# Edits to a minibinder against 8-oxo-dGTP diphosphatase

The target is 8-oxo-dGTP diphosphatase from Acidobacteriota, possibly one domain of it.

Target sequence: MREEPQDRVDIALAIPYRDGRFLVARRAEGLHLAGHWEFPGGKVEPGEEPAVAARRELTEETGLIAGELEPLVVVLHDYTEAPLRFHVFVARDPGGDVSMDSTREHKWLALEELKTLPMPAANAQMLRALRWRVGGR

Starting binder: MITEEKLERAAEKLSKERGLSFFIPAPGSLDKPLEDMTIEELKPYSPLFDDPADADRFIELLKEIMQ

A model of the two together, with the target as the first chain:
């Protein structure tokens, strides 16, 4: 077998969208790529559907409550440490107010502002997909 | 028949060829079930719209996988 798919770690992201702006948070100190900005999310647990994981991680990290999650894109990315598969959703007009760990900086930014931030490479690719979704609507 | 697995395989091959990350449409983002789509219908959803060479290569790889 010469061309087998790599085992990938499944990550689910919920990108909050409200009033033309997306929520991003700075990665915590002590983690890989500390200081980079990312969308809320985390590992999909065994037996968990990606949409369920995205909703869970969104609320755990930000306090926001997603209604329906809009599937956006699957992103495949080979970080040096791990090959990842990102299941990316948009959480349009989420309920509640942001309540995050005080050590994590967060911002609501328009798409053009996001392009200026240091983000992990896979997250930067997600901006291309957001341009399609937002630009067409 | 196009499936999620085949799209991932094609995207993975293209990513290795170009040294970049690539994305594919999520199944719920399409106008109809993925299993009912043709390759021509998939072209507007190609993860590489902004680069025709990458889009064309993705479609070539997908066709090979589907044979």
């Amino acid at each position: 077998m010469r061309e087998e798919p790599q085992d990938r770690v499944d990550i689910a992201l919920a990108i909050p969208y409200r009033d033309g702006r997306f929520l991003v948070a700075r990665r915590a100190e002590g983690l890989h790529l500390a200081g980079h900005w990312e969308f809320p999310g985390g590992k999909v647990e065994p037996g968990e559907e990606p949409a369920v994981a995205a909703r869970r991680e969104l609320t755990e990290e930000t306090g926001l409550i997603a209604g329906e999650l809009e599937p956006l894109v699957v992103v495949l990315h080979d970080y040096t440490e791990a090959p990842l598969r990102f299941h990316v959703f948009v959480a349009r007009d989420p309920g509640g107010d942001v309540s995050m760990d005080s050590t994590r900086e967060h911002k609501w930014l328009a798409l053009e502002e996001l392009k200026t931030l240091p983000m992990p490479a896979a997250n930067a690719q997600m901006l291309r997909a957001l341009r399609w979704r937002v630009g067409g609507r | 028949m196009i499936t999620e697995e085949k799209l991932e395989r094609a995207a993975e091959k293209l990513s290795k060829e170009r040294g970049l990350s690539f994305f594919i449409p999520a199944p719920g983002s399409l106008d109809k079930p993925l299993e009912d789509m043709t390759i021509e219908e998939l072209k507007p959803y190609s993860p590489l719209f902004d680069d025709p060479a990458d889009a064309d290569r993705f479609i070539e790889l997908l066709k090979e996988i589907m044979q």

All structures and binding changes described here are computed predictions, not measurements.

## Round 1

The edit is Y to A at position 45, in the binder's second helix. This variant is predicted to bind about as tightly as the starting design. Both side chains only graze target W132, so the ring seems to contribute little. The starting design stays.

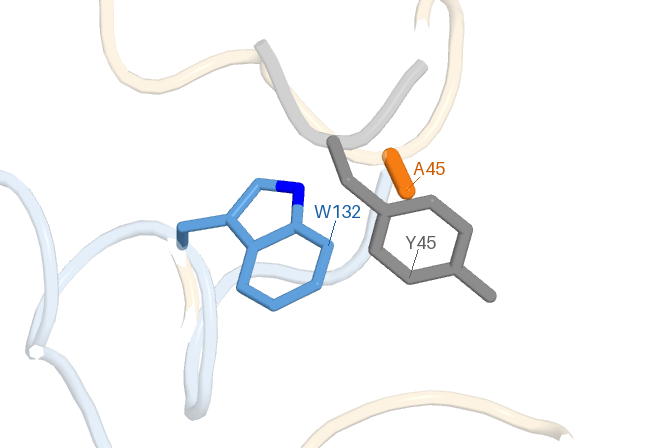
Y to A at position 45 beside target W132, with the old side chain gray, the new one orange and target residues blue. Only one of the repeated predictions is pictured each time, with dashes for its possible hydrogen bonds; some don't hold up in repeat predictions, and the text doesn't count them.

## Round 2

The edits are S to A at position 29, P to V at 44, Y to A at 45 and D to E at 50. Together they are expected to improve binding, and all are carried forward.

Binder A29 now rests against target L72, and its backbone hydrogen-bonds to R133. Binder V44, A45 and L30 engage target W132, while E50 lies along R128, giving up the salt bridge D50 made with R131. Binder A26 gains a backbone hydrogen bond with target L72. No single edit can be credited.

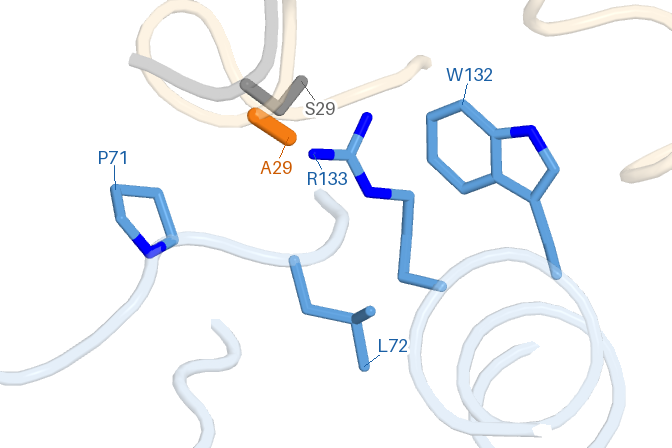
S to A at position 29, with target P71, L72, W132 and R133.

## Round 3

With I to V at position 65, predicted binding stays where it was. Neither residue, in the binder's third helix, keeps steady contact with the target. The edit is dropped.

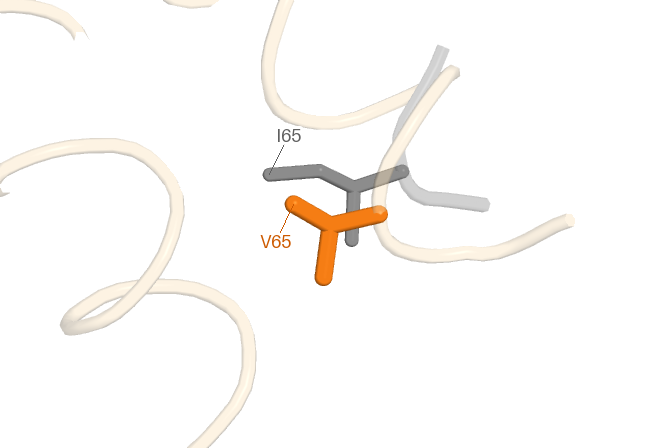
I to V at position 65, with no target residue close enough to draw.

## Round 4

For F to Y at position 22, modelled binding is on par with the best design so far. Either ring lies against target L76, with the same backbone hydrogen bond, so the hydroxyl appears to add little. F22 stays.

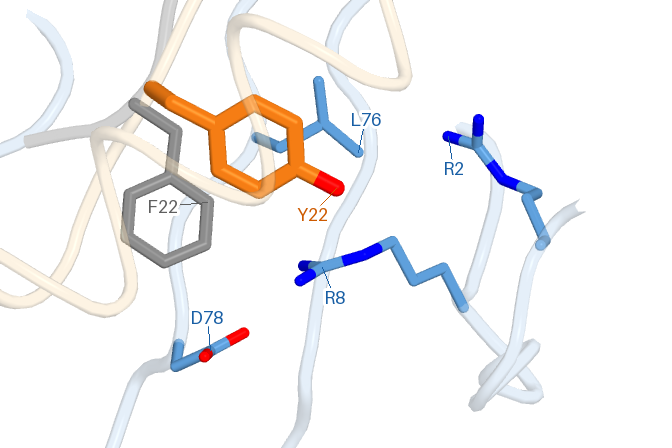
F to Y at position 22, with target R2, R8, L76 and D78.

## Round 5

The edits are A to E at position 29 and E to D at 50. The computed verdict is strongly destabilizing for binding, and both are discarded. The binder can no longer be placed reliably. Since the starting design accommodated D50, suspicion falls on E29, which puts a long, charged side chain where alanine met the hydrophobic target L72.

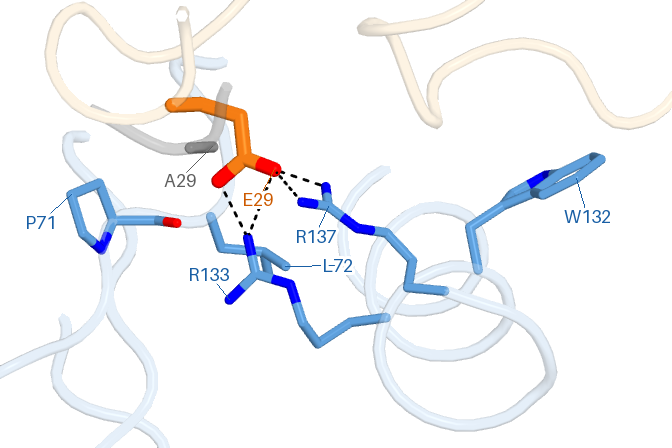
A to E at position 29, with target P71, L72, W132 and R133.

## Round 6

The variant with L to V at position 34 and E to I at 50 is predicted to bind more tightly, and becomes the best design so far. The edited loop residues hardly explain this: position 34 has no steady target contact, and I50 only brushes target R128. Elsewhere, binder L48 gains contact with target L72 and V73, while several contacts with W132 disappear.

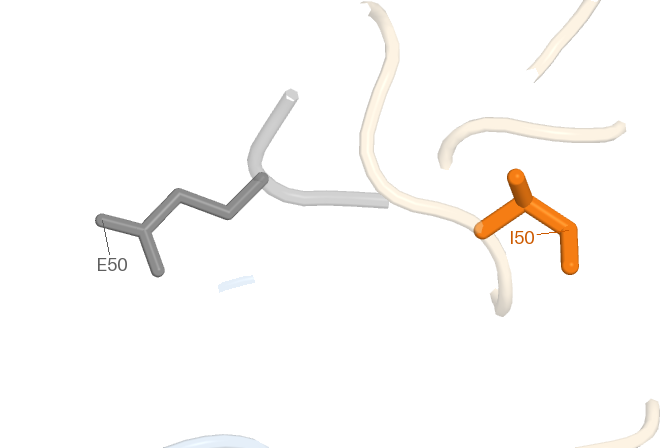
E to I at position 50, with the old binder laid onto the new pose and no target residue close enough to draw.

## Round 7

F to A at position 23 is expected to improve binding, and is kept. The phenylalanine in this loop touched target V73, V75, Q125 and M126; alanine retains V73 and Q125. Binder S21 exchanges a hydrogen bond to target H77 for one from its backbone to Q125. The ring may have been too bulky between the target's strand and helix, despite its extra contacts.

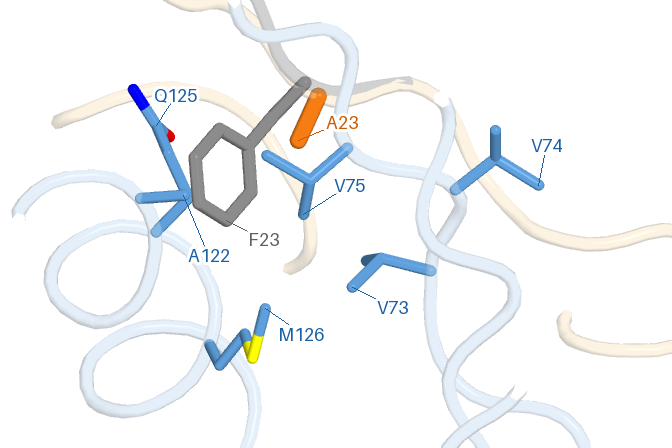
F to A at position 23, with target V73, V75, Q125 and M126.

## Round 8

When it comes to P to M at position 25, predicted binding gets much worse. Binder P25 only skims target L72, V73 and V74, yet methionine leaves the complex without a dependable arrangement. Proline restricts backbone rotation and may hold this loop in shape against the target strand. P25 stays.

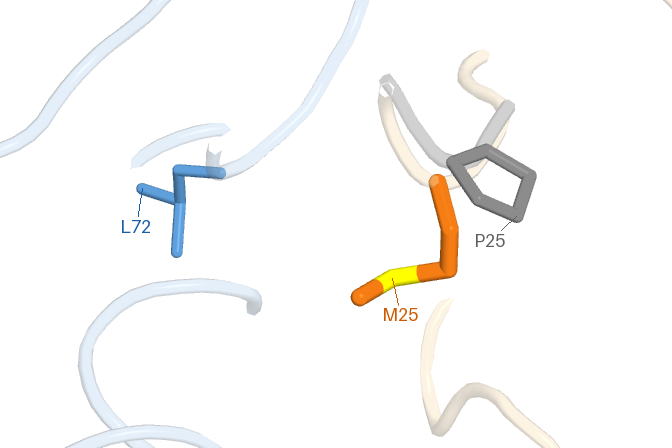
P to M at position 25, with target L72.

## Round 9

For I to E at position 24 with L to M at 48, modelled binding is far weaker than that of the best design so far. Binder E24 preserves backbone pairing and contact with target V74 but loses L76. Binder M48 still meets target A129 and W132 but loses V73. Burying an acid against a hydrophobic strand is plausibly costly, though either edit could be responsible. Neither is kept.

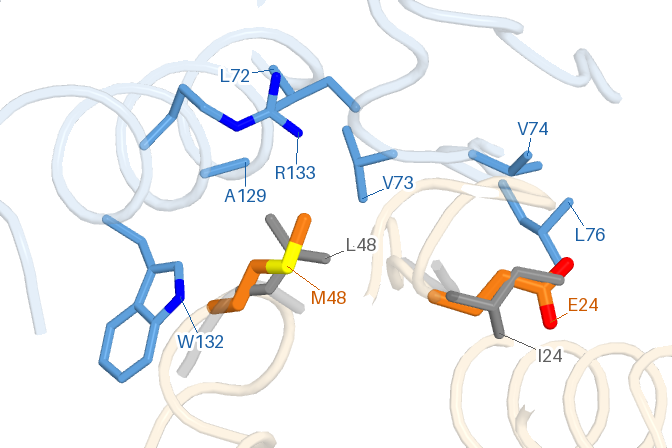
L to M at position 48 and I to E at 24, with target V73, V74, L76, A129 and W132.

## Round 10

The edit is P to K at position 25, and the computed verdict is strongly destabilizing. Proline's light contact with the target strand again gives way to an uncertain placement. Charged and uncharged replacements fare alike, which points to the loss of proline itself. The edit is dropped.

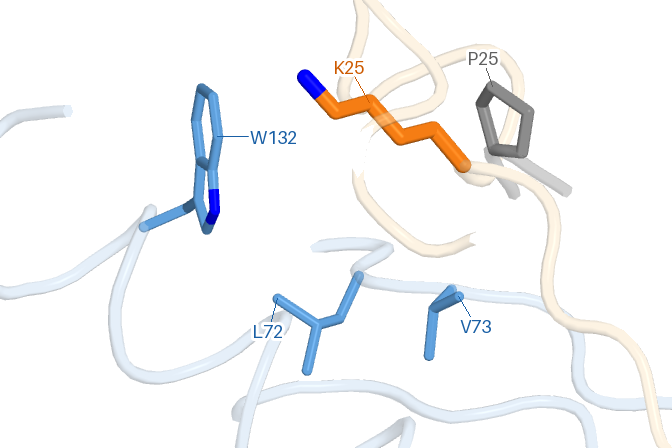
P to K at position 25, with target L72, V73 and W132.

## Round 11

The variant with E to D at position 8 and P to L at 25 is predicted to bind far less tightly, and is set aside. E8, in the binder's first helix, only grazed target L76, and no trustworthy complex emerges after the edits. Losing P25 could suffice, so this says little about D8.

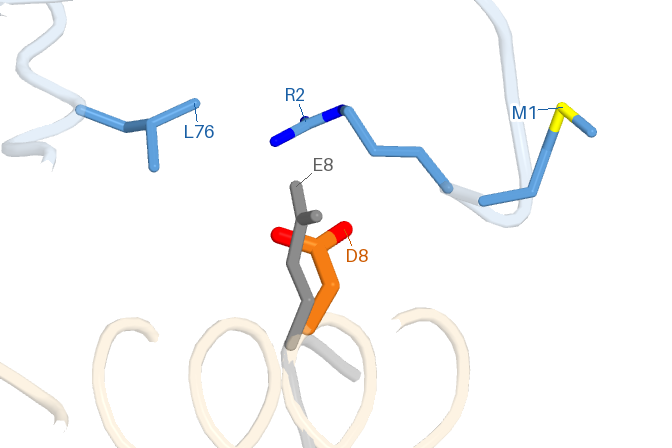
E to D at position 8, with the variant laid onto the earlier design's pose near target M1, R2 and L76.

## Round 12

L to I at position 20 and P to I at 25 are together expected to weaken binding greatly. Binder position 20 shifts its faint contact from target D78 to Q125, and I25 just reaches L72. Some polar contacts form, but binder F22 loses its backbone hydrogen bond with target L76. This fits a loop that needs proline, although the edits are not separated. Both are dropped.

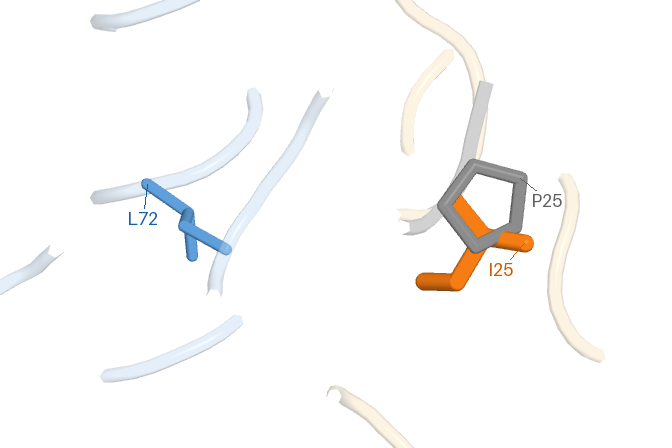
P to I at position 25, with target L72.

## Round 13

With A to D at position 29 and L to P at 48, predicted binding gets worse. Binder D29 forms a salt bridge with target R133 but leaves L72, as does binder A26. Binder P48 keeps target W132 while losing V73 and A129. The new polar contacts apparently cannot repay the lost hydrophobic contact and backbone pairing. Neither edit is kept.

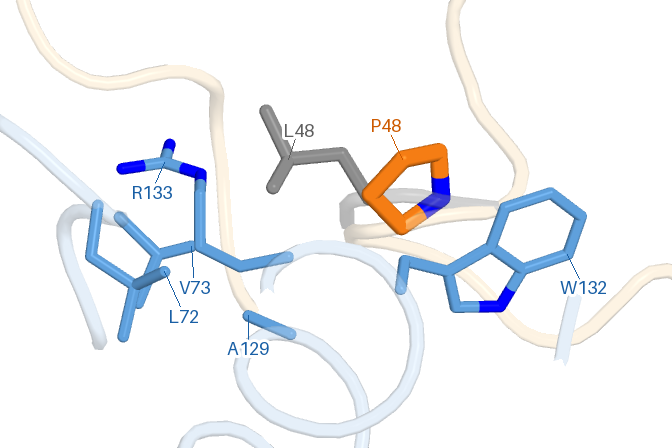
L to P at position 48, with target V73, A129 and W132.

## Round 14

For A to N at position 29, modelled binding is on par with the best design so far. Asparagine keeps alanine's contacts with target P71 and L72 and hydrogen-bonds to R133 and the L72 backbone. Binder L48 loses target V73 and A129, perhaps offsetting those bonds. A neutral polar residue seems tolerated, but A29 stays.

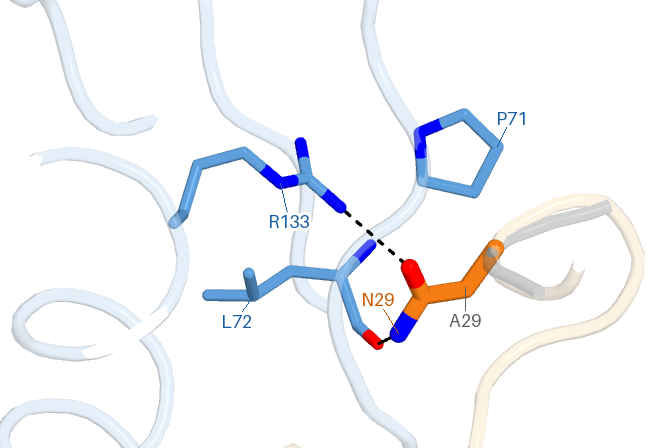
A to N at position 29, with target P71, L72 and R133.

## Round 15

The edit is I to E at position 50, and the computed verdict is stabilizing for binding. It is carried forward. Where isoleucine only brushed target R128, glutamate lies along it and forms a salt bridge, a likely source of the gain. Binder E12 also pairs with target R8, though binder F22 loses its backbone bond to L76. This reversal cautions against crediting I50 for round 6.

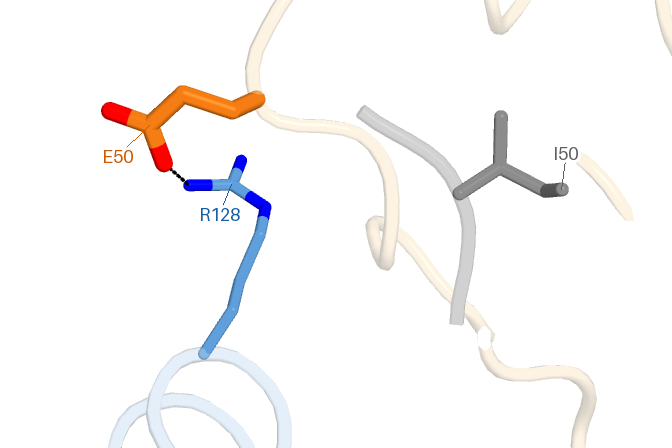
I to E at position 50 beside target R128, with the old binder laid onto the new pose.

## Round 16

The variant with A to L at position 23 and L to M at 30 is predicted to bind about as tightly as the best design so far. Binder L23 reaches beyond target V73 to V75 and Q125, and M30 preserves contact with W132. There seems to be room for leucine at 23, without evident benefit. Neither edit is kept.

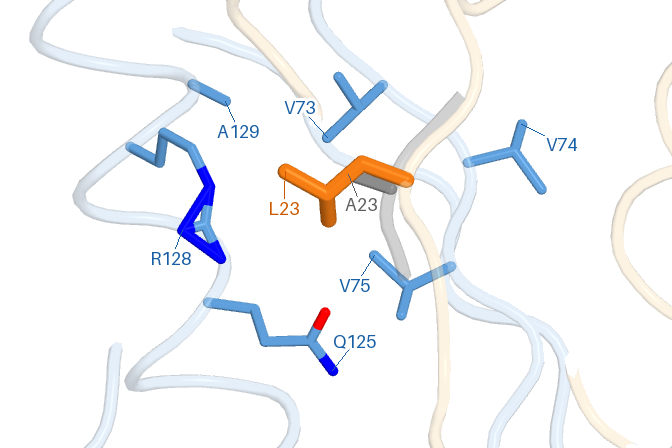
A to L at position 23, with target V73, V75 and Q125.

## Round 17

A to N at position 26 and S to G at 46 are expected to weaken binding greatly, and are discarded. Binder N26 retains backbone pairing with target L72, but binder A29 loses L72 and R133, and L30 loses W132. Position 46 grazes target W132 either way. Asparagine may displace the neighbouring loop, or glycine may loosen the binder.

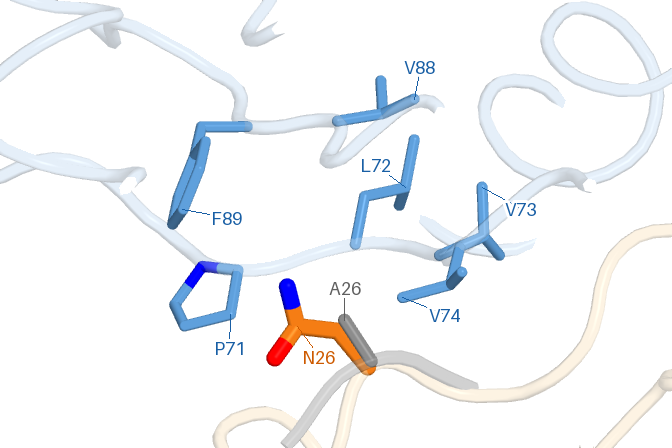
A to N at position 26, with target P71, L72 and V73.

## Round 18

With A to W at position 26, predicted binding gets much worse. Alanine sat against target P71 and V73 and paired with the L72 backbone. Tryptophan instead pairs with V74 and touches L76, while binder S21 loses its hydrogen bonds to L76 and H77. The large ring apparently pushes the loop out of register. A26 stays.

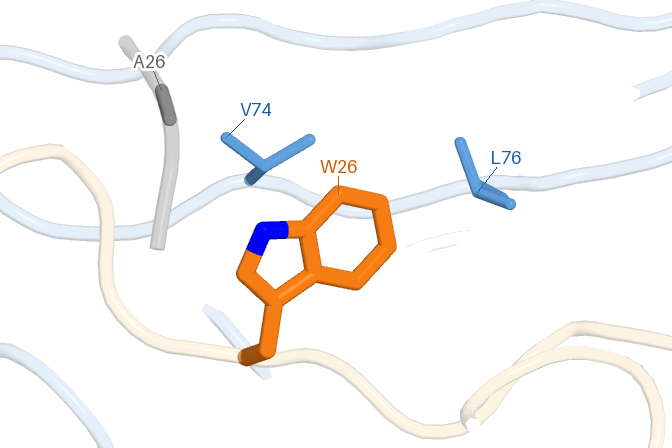
A to W at position 26, with target V74 and L76 and the old binder laid onto the new pose.

## Round 19

The edits are F to V at position 22, A to S at 29, L to V at 42 and A to F at 45. Modelled binding is on par with the best design so far, and none is kept. Binder V22 restores backbone pairing with target L76, while S29 and F45 lose backbone hydrogen bonds to R133 and W132, respectively. Position 42 stays clear of the target. Gains and losses may cancel.

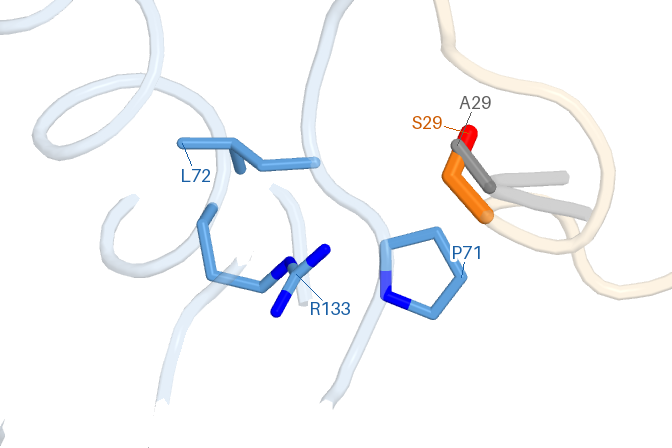
A to S at position 29, with target P71, L72 and R133.

## What the target wants

The best design overall comes from round 15 and is predicted to bind far better than the start. It carries F to A at position 23, S to A at 29, L to V at 34, P to V at 44, Y to A at 45 and D to E at 50.

Final binder: MITEEKLERAAEKLSKERGLSFAIPAPGALDKPVEDMTIEELKVASPLFEDPADADRFIELLKEIMQ

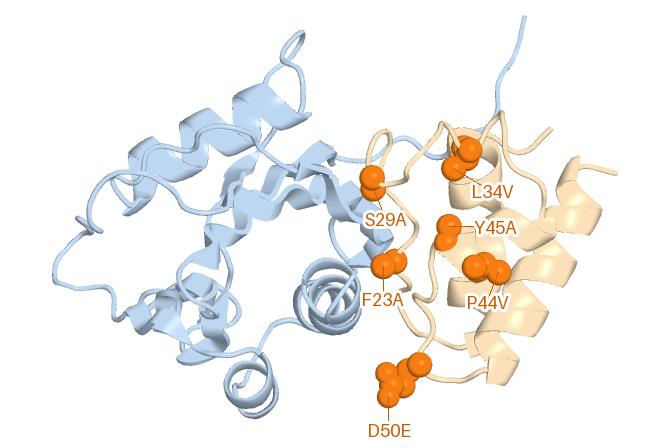
The final complex, with the target pale blue, the binder pale orange and side chains that differ from the start as orange spheres.

The predictions favor a binder loop paired with the target strand, through the backbones of binder I24 and A26 to target V74 and L72. That loop does best with a hydrophobic residue at 24, proline at 25 and alanine at 26. Position 23 prefers alanine to phenylalanine, and 29 suits a small, uncharged residue.

On the target helix, the predictions favor hydrophobic residues at binder positions 30 and 48 against W132, with L48 also reaching V73 and A129, and glutamate at 50 facing R128. Binder E8 and E12 form salt bridges with target R85 and R8, though their value is not isolated.

The clearest things to avoid are replacing P25 and adding bulk at 26. Acids at 24 or 29 and replacements of L48 also look unfavorable, but appear only alongside other edits.